# Fitting a nanobody to a helical face of a DUF5082 protein

A helical surface offers few deep pockets, and this one mixes arginines, amides and exposed hydrophobic side chains. A binder has to accommodate the positive charges while covering the greasy patches between them. The target was a DUF5082 family protein from Sporosarcina, possibly just one domain of it, and the binder was a nanobody. All structures and changes in binding were predicted, not measured.

Target sequence: MTKTELINRRWGYRNQRSQKQLQAYGLAQKLERLKKAKLEFAGIIEDSNYYKKKITNLEIDPGLWKGETEKTYKSDHQNSMEKSISGYIVHLKKVEDGIDNEIERLTTQLTNCQSDIAHLNTSIANITMTISTLKEE

Starting nanobody: QVQLQESGGGLVQAGGSLRLSCAASGTISSFEHIGWYRQAPGKERELVAGIDDDGDTNYADSVKSRFTISRDNAKNTVYLQMNSLKPEDTAVYYCAADRPFALEFNYWGQGTQVTVSS

In silico complex, binder last:
Amino acid sequence: MTKTELINRRWGYRNQRSQKQLQAYGLAQKLERLKKAKLEFAGIIEDSNYYKKKITNLEIDPGLWKGETEKTYKSDHQNSMEKSISGYIVHLKKVEDGIDNEIERLTTQLTNCQSDIAHLNTSIANITMTISTLKEE
Amino acid sequence: QVQLQESGGGLVQAGGSLRLSCAASGTISSFEHIGWYRQAPGKERELVAGIDDDGDTNYADSVKSRFTISRDNAKNTVYLQMNSLKPEDTAVYYCAADRPFALEFNYWGQGTQVTVSS
């Protein structure tokens, strides 16, 4: 191959590397946003568990237990609130699992991009060495 | 750490000229290549022009003969002279630099807006 042909091929590898680097940059930015969202969801789940525990452990003032109707009403309201927050927590955990799956998928894509960049760097280095042996002509 | 800062964008009439500058905080001669990219709304970022440490240049077909990339190592700056501007050149223009062997990502500037009115 002529020196000019090698220089053109190296620009081809550099352009491919730039496309992969741009893709990797976008994947990394998306991963950072997902990891932040996961931390926020974990906090919401922890807060929700705290309020669920507070509702479950609500003590009824003995002076307020006057009749079966009042006892039944308070128990039904406490059970309804606990069921509602438990359902909410289940949905939050499903969203968190979805975030984890997407993080895993994008991490694999980023790793593949980085591997492609490493191979292109090797090709560029090899062709640069070959070009340097042709400089004396 | 390397920081890149673009400047020189603005509003210009079709057929006009602009000169973009990319100032680097690190030595640009240590990069394998540095280049200009652009991104129009709703489009992917594309290479416009590149220059390597030997001074070899590369241009996208859409800008060939109208744009000229150059560098000044003493000022640690790369320039993009844009002549005969067209409305389709409207985009945010980014400066980017590649380091050999160690880069996971390009170093990117924050971008400068170029708007070409008809």

Residues are numbered sequentially along each chain, without an antibody numbering scheme. Each candidate was built on and compared with the baseline, the best design up to that point. The starting nanobody had no reliable modelled pose.

## 1. Gly50Ser

The Gly50Ser candidate was predicted to bind as well as the baseline. The mutation added a small polar side chain to CDR2, but neither version docked convincingly, so no contacts could be compared.

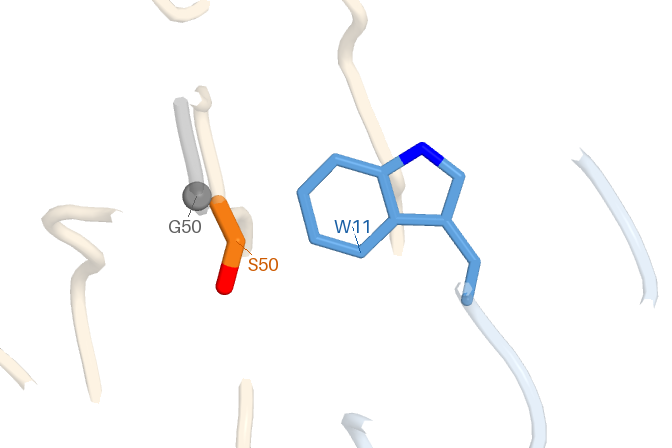
Gly50Ser near the target's Trp11, with the old side chain in gray, the new one in orange and target residues in blue. Dashes in these pictures mark polar contacts in a single prediction; the text follows the consensus of the predictions, so the two can differ.

## 2. Asp52Arg

For Asp52Arg, the computed result was a loss relative to the baseline, which stayed in place. This CDR2 mutation swapped a short acid for a long cation. That may suit an arginine-rich site poorly, though no dependable pose supported the explanation.

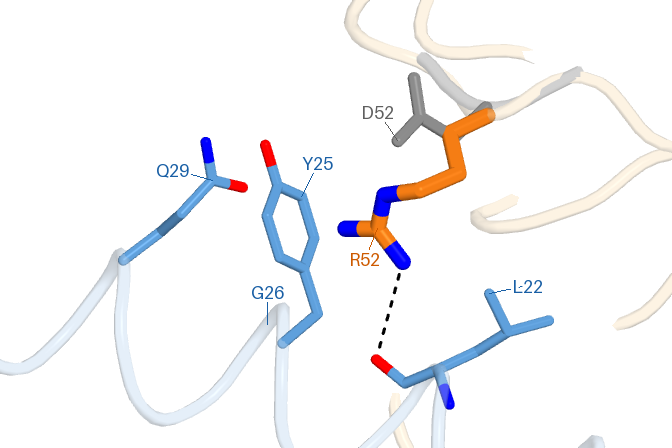
Asp52Arg, with the old binder laid onto the new pose, beside the target's Leu22, Tyr25 and Gln29.

## 3. His33Phe + Asp56Ser + Asn106Asp

With His33Phe + Asp56Ser + Asn106Asp, predicted binding was essentially unaffected. One position changed in each CDR, yet the pose remained uncertain and the baseline was kept.

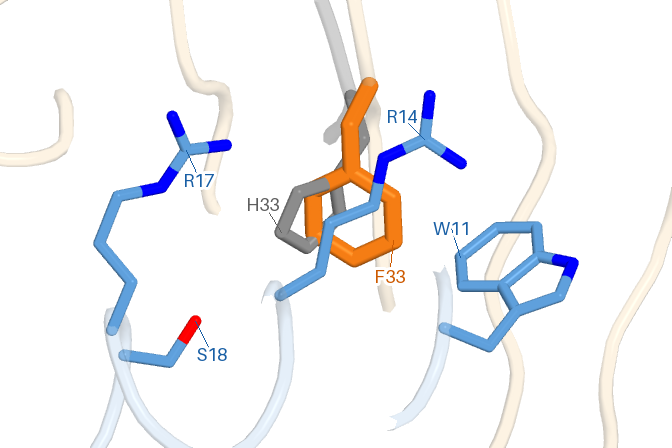
His33Phe with the target's Trp11, Arg14, Arg17 and Ser18.

## 4. Asp98Val

Asp98Val was predicted to outperform the baseline by a wide margin, and became the new baseline. A credible pose emerged, in which CDR3's Val98 only grazed the target's Arg17 and Gln21. Such light contact did not explain the gain. Valine may have shaped the loop better, or avoided the cost of partly burying a charge.

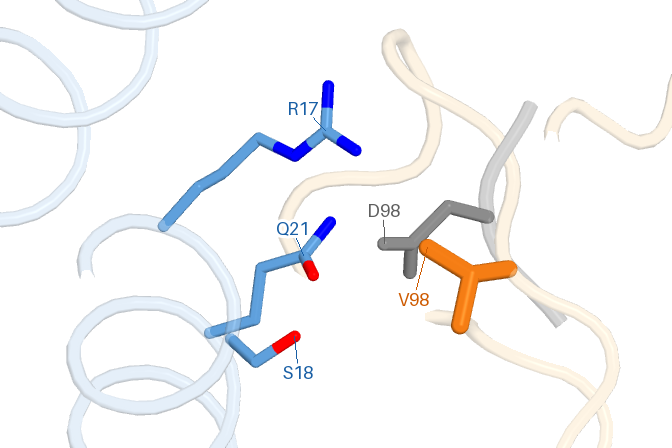
Asp98Val with the target's Arg17, Ser18 and Gln21.

## 5. Glu32Trp + Thr57Met + Asn58Gln

Glu32Trp + Thr57Met + Asn58Gln was expected to compromise binding severely, and was dropped. In the baseline, CDR1's Glu32 formed salt bridges with the target's Arg14 and Arg17. In CDR2, Asn58 rested against the target's Trp11 and Thr57 brushed it. The candidate had no trustworthy pose. Losing the acid was a plausible cause, but the three mutations were not separated.

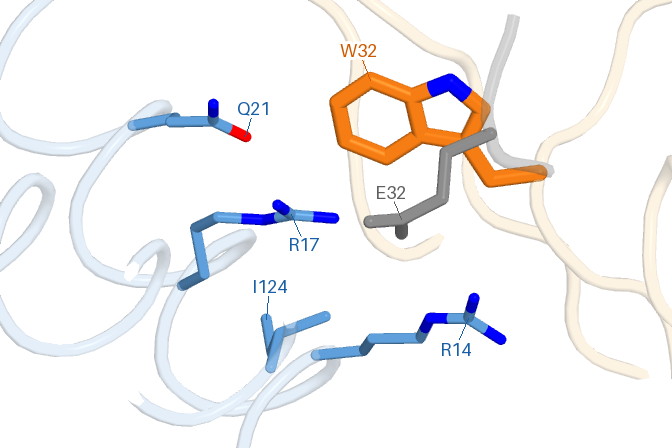
Glu32Trp with the target's Arg14, Arg17, Gln21 and Ile124.

## 6. Leu103Ile

Leu103Ile was expected to leave the strength of the complex unchanged, so the baseline stood. CDR3's Leu103 had packed against the target's Gln114, and isoleucine also reached Ile117 and Ala118. The binder's Phe101 picked up the target's Ala125, but its Asp56 lost a salt bridge to Arg10, and the loop's backbone hydrogen bonds shifted. Gains and losses may have cancelled.

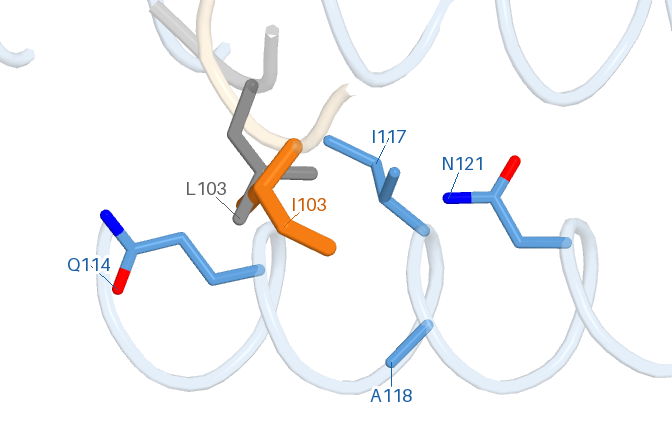
Leu103Ile with the target's Gln114, Ile117, Ala118 and Asn121.

## 7. Pro100Arg

Pro100Arg was modelled as an equally effective binder and was not adopted. Pro100's backbone had hydrogen-bonded to the target's Asn121, whereas Arg100 made no lasting contact. The binder's Ala102 took over that bond, while its Arg99 lost one to the target's Gln21. This CDR3 side chain apparently mattered little.

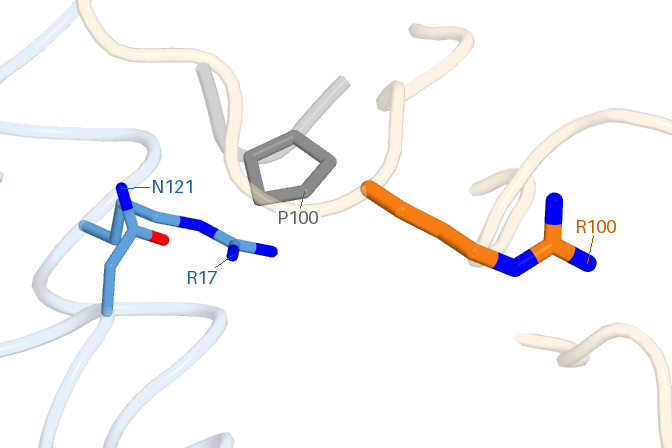
Pro100Arg with the target's Arg17 and Asn121.

## 8. His33Phe + Leu103Ile + Asn106Asp

For His33Phe + Leu103Ile + Asn106Asp, the prediction was a gain over the baseline, and all three were carried forward. Like histidine, Phe33 packed against the target's Trp11 and Arg14. Ile103 again extended from the target's Gln114 to Ile117 and Ala118, while Asp106 gave up asparagine's hydrogen bond to Gln21. The backbone at binder positions 101 and 102 now bonded to the target's Asn121, and Phe101 reached Ala125. Better nonpolar packing may have helped, but this candidate could not apportion the credit.

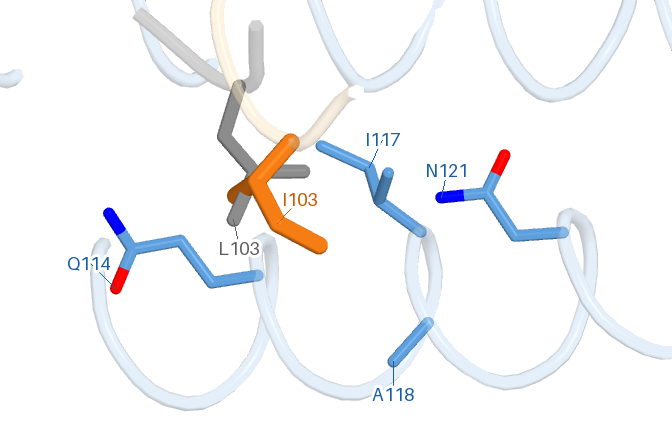
Leu103Ile, one of three mutations, with the target's Gln114, Ile117, Ala118 and Asn121.

## 9. Asp54Ser + Asp56Tyr

Asp54Ser + Asp56Tyr had no appreciable effect on computed binding and was set aside. Asp54 had only skimmed the target's Arg10 and Lys135, and serine made no steady contact. Tyr56 lay against the target's Ile7, as aspartate had. Neither CDR2 acid seemed essential in this baseline.

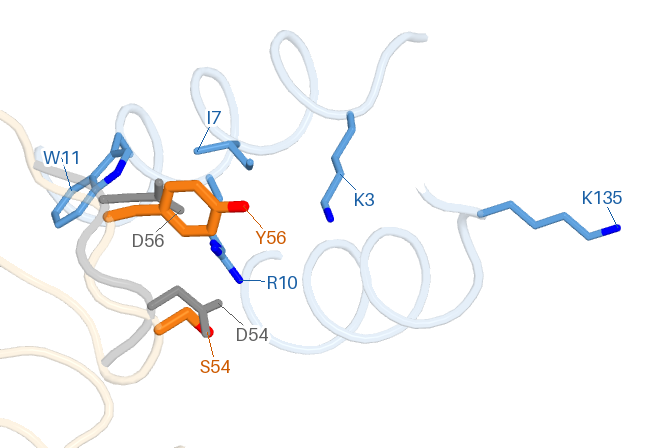
Asp54Ser and Asp56Tyr with the target's Ile7, Arg10, Trp11 and Lys135.

## 10. Asp52Phe

Asp52Phe was predicted to underperform the baseline and was discarded. Asp52 had formed salt bridges with the target's Arg10 and Arg14 and packed against Trp11, whereas phenylalanine only lay against Arg14. The binder's Asp54 and Asp56 stepped in to pair with the arginines. However, its Glu32 lost the salt bridge to Arg14, Phe33 left Trp11, and framework Tyr37 lost a hydrogen bond to the target's Ser18. The ring may have crowded its neighbours, as arginine might have earlier.

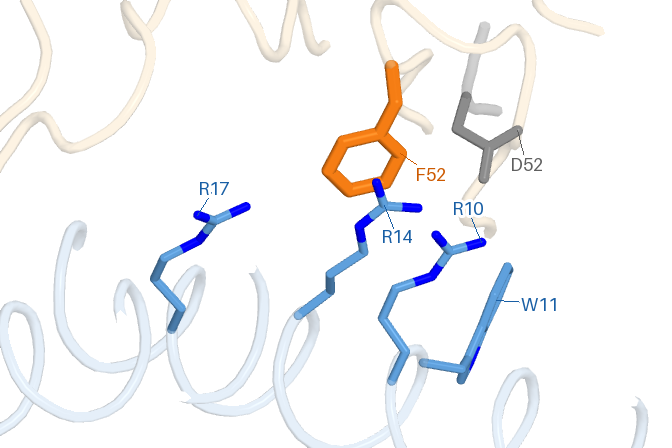
Asp52Phe with the target's Arg10, Trp11, Arg14 and Arg17.

## 11. Phe33Tyr + Thr57Asn + Phe105His

Phe33Tyr + Thr57Asn + Phe105His would probably have left binding untouched, and the baseline remained. Tyr33 preserved the packing against the target's Trp11 and Arg14, and position 57 still just brushed Trp11. CDR3's His105 kept contact with the target's Leu22 but lost Gln21, and Ile103 slipped off Ile117. Retaining rings at 33 and 105 may have limited the disturbance.

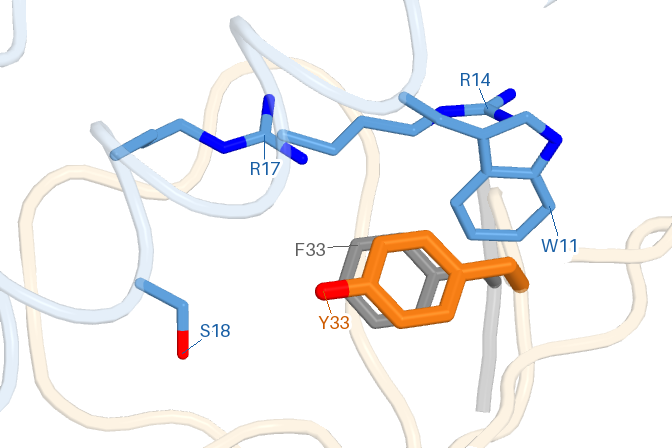
Phe33Tyr with the target's Trp11, Arg14, Arg17 and Ser18.

## 12. Val98Tyr + Phe101Asn + Ile103Trp

Val98Tyr + Phe101Asn + Ile103Trp was expected to weaken the complex greatly, and was rejected. Tyr98 pressed more closely than valine against the target's Arg17 and Gln21. But Asn101 lost phenylalanine's contacts with the target's Asn121 and Ala125, and Trp103 lost those with Gln114, Ile117 and Ala118. The binder's Phe105 also left Leu22. Together, the changes seemed to peel CDR3 away from its hydrophobic footholds.

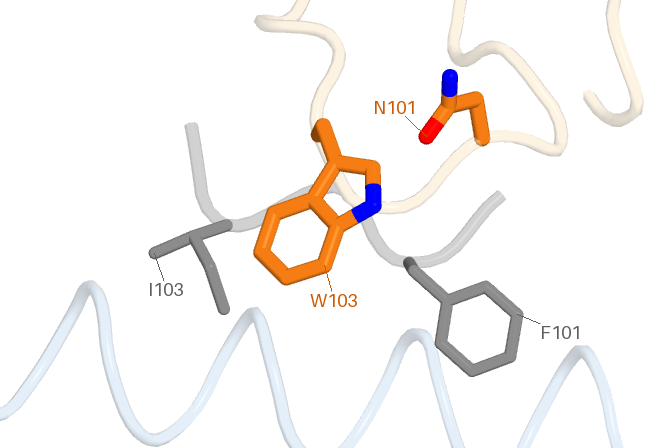
Ile103Trp and Phe101Asn, with the old binder laid onto the new pose and no target residue close enough to draw.

## 13. Phe33His

The Phe33His reversion was predicted to be a weaker binder, so phenylalanine stayed. Both rings packed against the target's Trp11 and Arg14. Elsewhere, the binder's Ile103 lost Ile117 and its Phe105 gained Ser18. This single mutation showed that Phe33 contributed in this background, perhaps because a larger, less polar ring better suits tryptophan and the flat face of arginine.

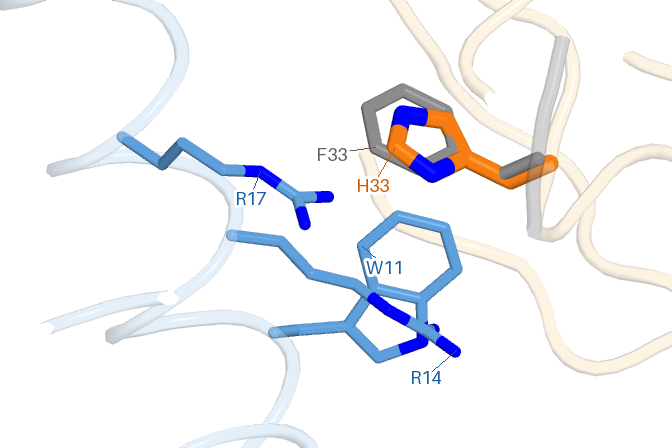
Phe33His with the target's Trp11, Arg14 and Arg17.

## 14. Phe33His + Ile103Leu

For Phe33His + Ile103Leu, the modelled result was a loss, and the baseline held. His33 kept the same partners, but Leu103 packed only against the target's Ile117. The binder's Tyr37 lost contact with Leu22, and its Phe101 lost the backbone bond to Asn121. Since histidine alone had been unfavourable, leucine's share was unclear.

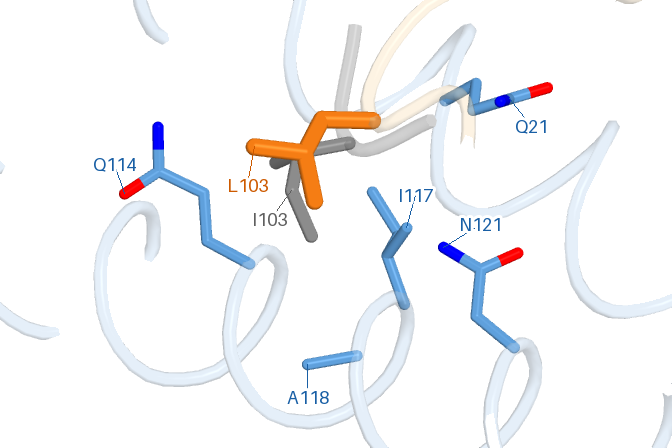
Ile103Leu with the target's Gln21, Gln114, Ile117, Ala118 and Asn121.

## 15. Asn58Asp + Ile103Leu

Asn58Asp + Ile103Leu diminished predicted binding and was not kept. Asp58 stayed against the target's Trp11 and added a hydrogen bond to Asn15, while the binder's Asp54 gained a salt bridge to Arg10. Leu103 retained the target's Ile117 and Ala118 but lost Gln114. The contacts did not clearly explain the decline, and leucine had matched isoleucine in an earlier background.

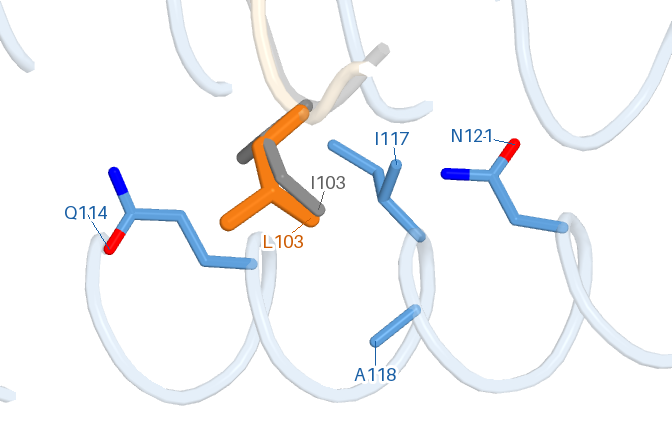
Ile103Leu with the target's Gln114, Ile117, Ala118 and Asn121.

## 16. Glu32Lys + Ile103Gln

Glu32Lys + Ile103Gln was computed to fall far short of the baseline, and was abandoned. No reliable pose remained. Lysine replaced the acid that had paired with the target's Arg14 and Arg17, and glutamine put a polar group where isoleucine had covered Ile117 and Ala118. Either could have been responsible, although both candidates lacking Glu32 lost their pose.

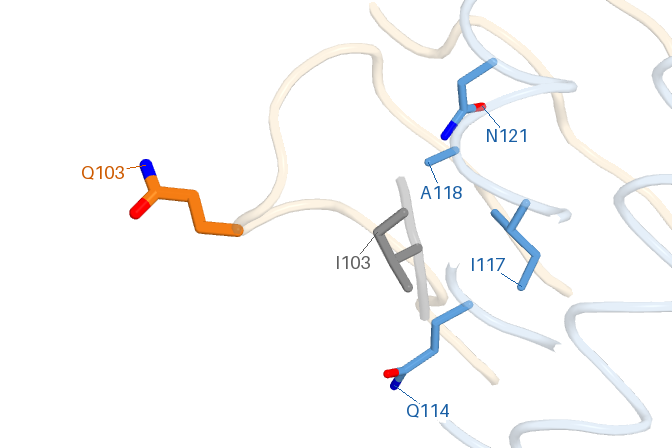
Ile103Gln, with the variant laid onto the earlier design's pose, beside the target's Gln114, Ile117, Ala118 and Asn121.

## 17. Asp52Gly + Ala102Asp

Asp52Gly + Ala102Asp was expected to improve binding, and both mutations were kept. Gly52 surrendered two salt bridges and only grazed the target's Trp11 and Arg14. However, the binder's Asp54 gained a salt bridge to Arg10, Asp56 hydrogen-bonded to Trp11, and Glu32 reached Ile124. In CDR3, Asp102 kept alanine's backbone bond to the target's Asn121 but lost the one to Gln21. Glycine may have let nearby acids settle closer, though neither mutation was tried alone.

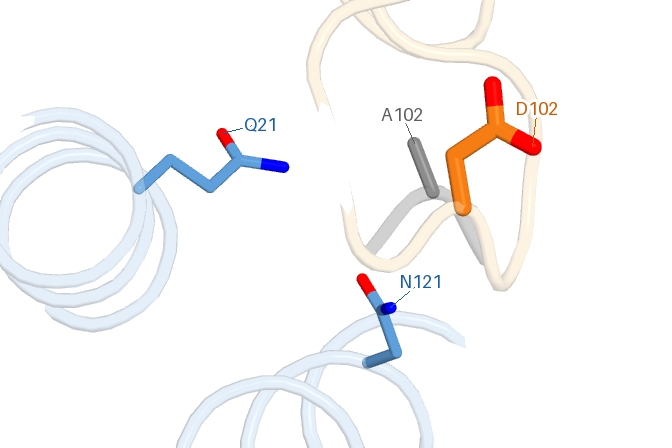
Ala102Asp with the target's Gln21 and Asn121.

## What the predictions favor

The best design combined His33Phe + Asp52Gly + Asp98Val + Ala102Asp + Leu103Ile + Asn106Asp. It was predicted to bind far better than the start, with moderate confidence in the interface.

Final nanobody: QVQLQESGGGLVQAGGSLRLSCAASGTISSFEFIGWYRQAPGKERELVAGIGDDGDTNYADSVKSRFTISRDNAKNTVYLQMNSLKPEDTAVYYCAAVRPFDIEFDYWGQGTQVTVSS

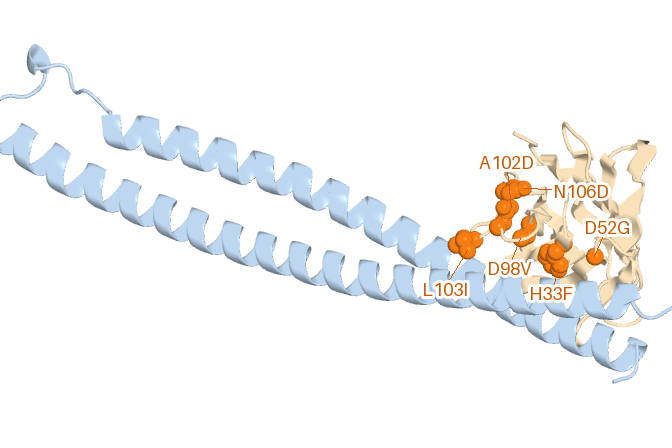
The final complex, with the target in pale blue, the binder in pale orange and side chains that differ from the start as orange spheres.

The predictions favored acids facing the target's arginines. The binder's Glu32 paired with Arg14 and Arg17, while Asp54 and Asp56 met Arg10, with Asp56 also reaching Arg14. The CDR2 acids appeared able to substitute for one another. Against the target's Trp11, phenylalanine at binder position 33 was preferred to histidine.

CDR3 fared best with valine in place of aspartate at 98, beside the target's Arg17. Its Phe101 covered the target's Asn121 and Ala125, its Ile103 covered Gln114, Ile117 and Ala118, and its backbone bonded to Gln21 and Asn121. The binder's Phe105 and framework Tyr37, Arg45 and Trp108 gathered around the target's Leu22.

The predictions argued against bulky side chains at binder position 52. Less directly, since these changes came in combinations, they discouraged removing the acid at 32, making 101 or 103 polar, or placing tryptophan at 103.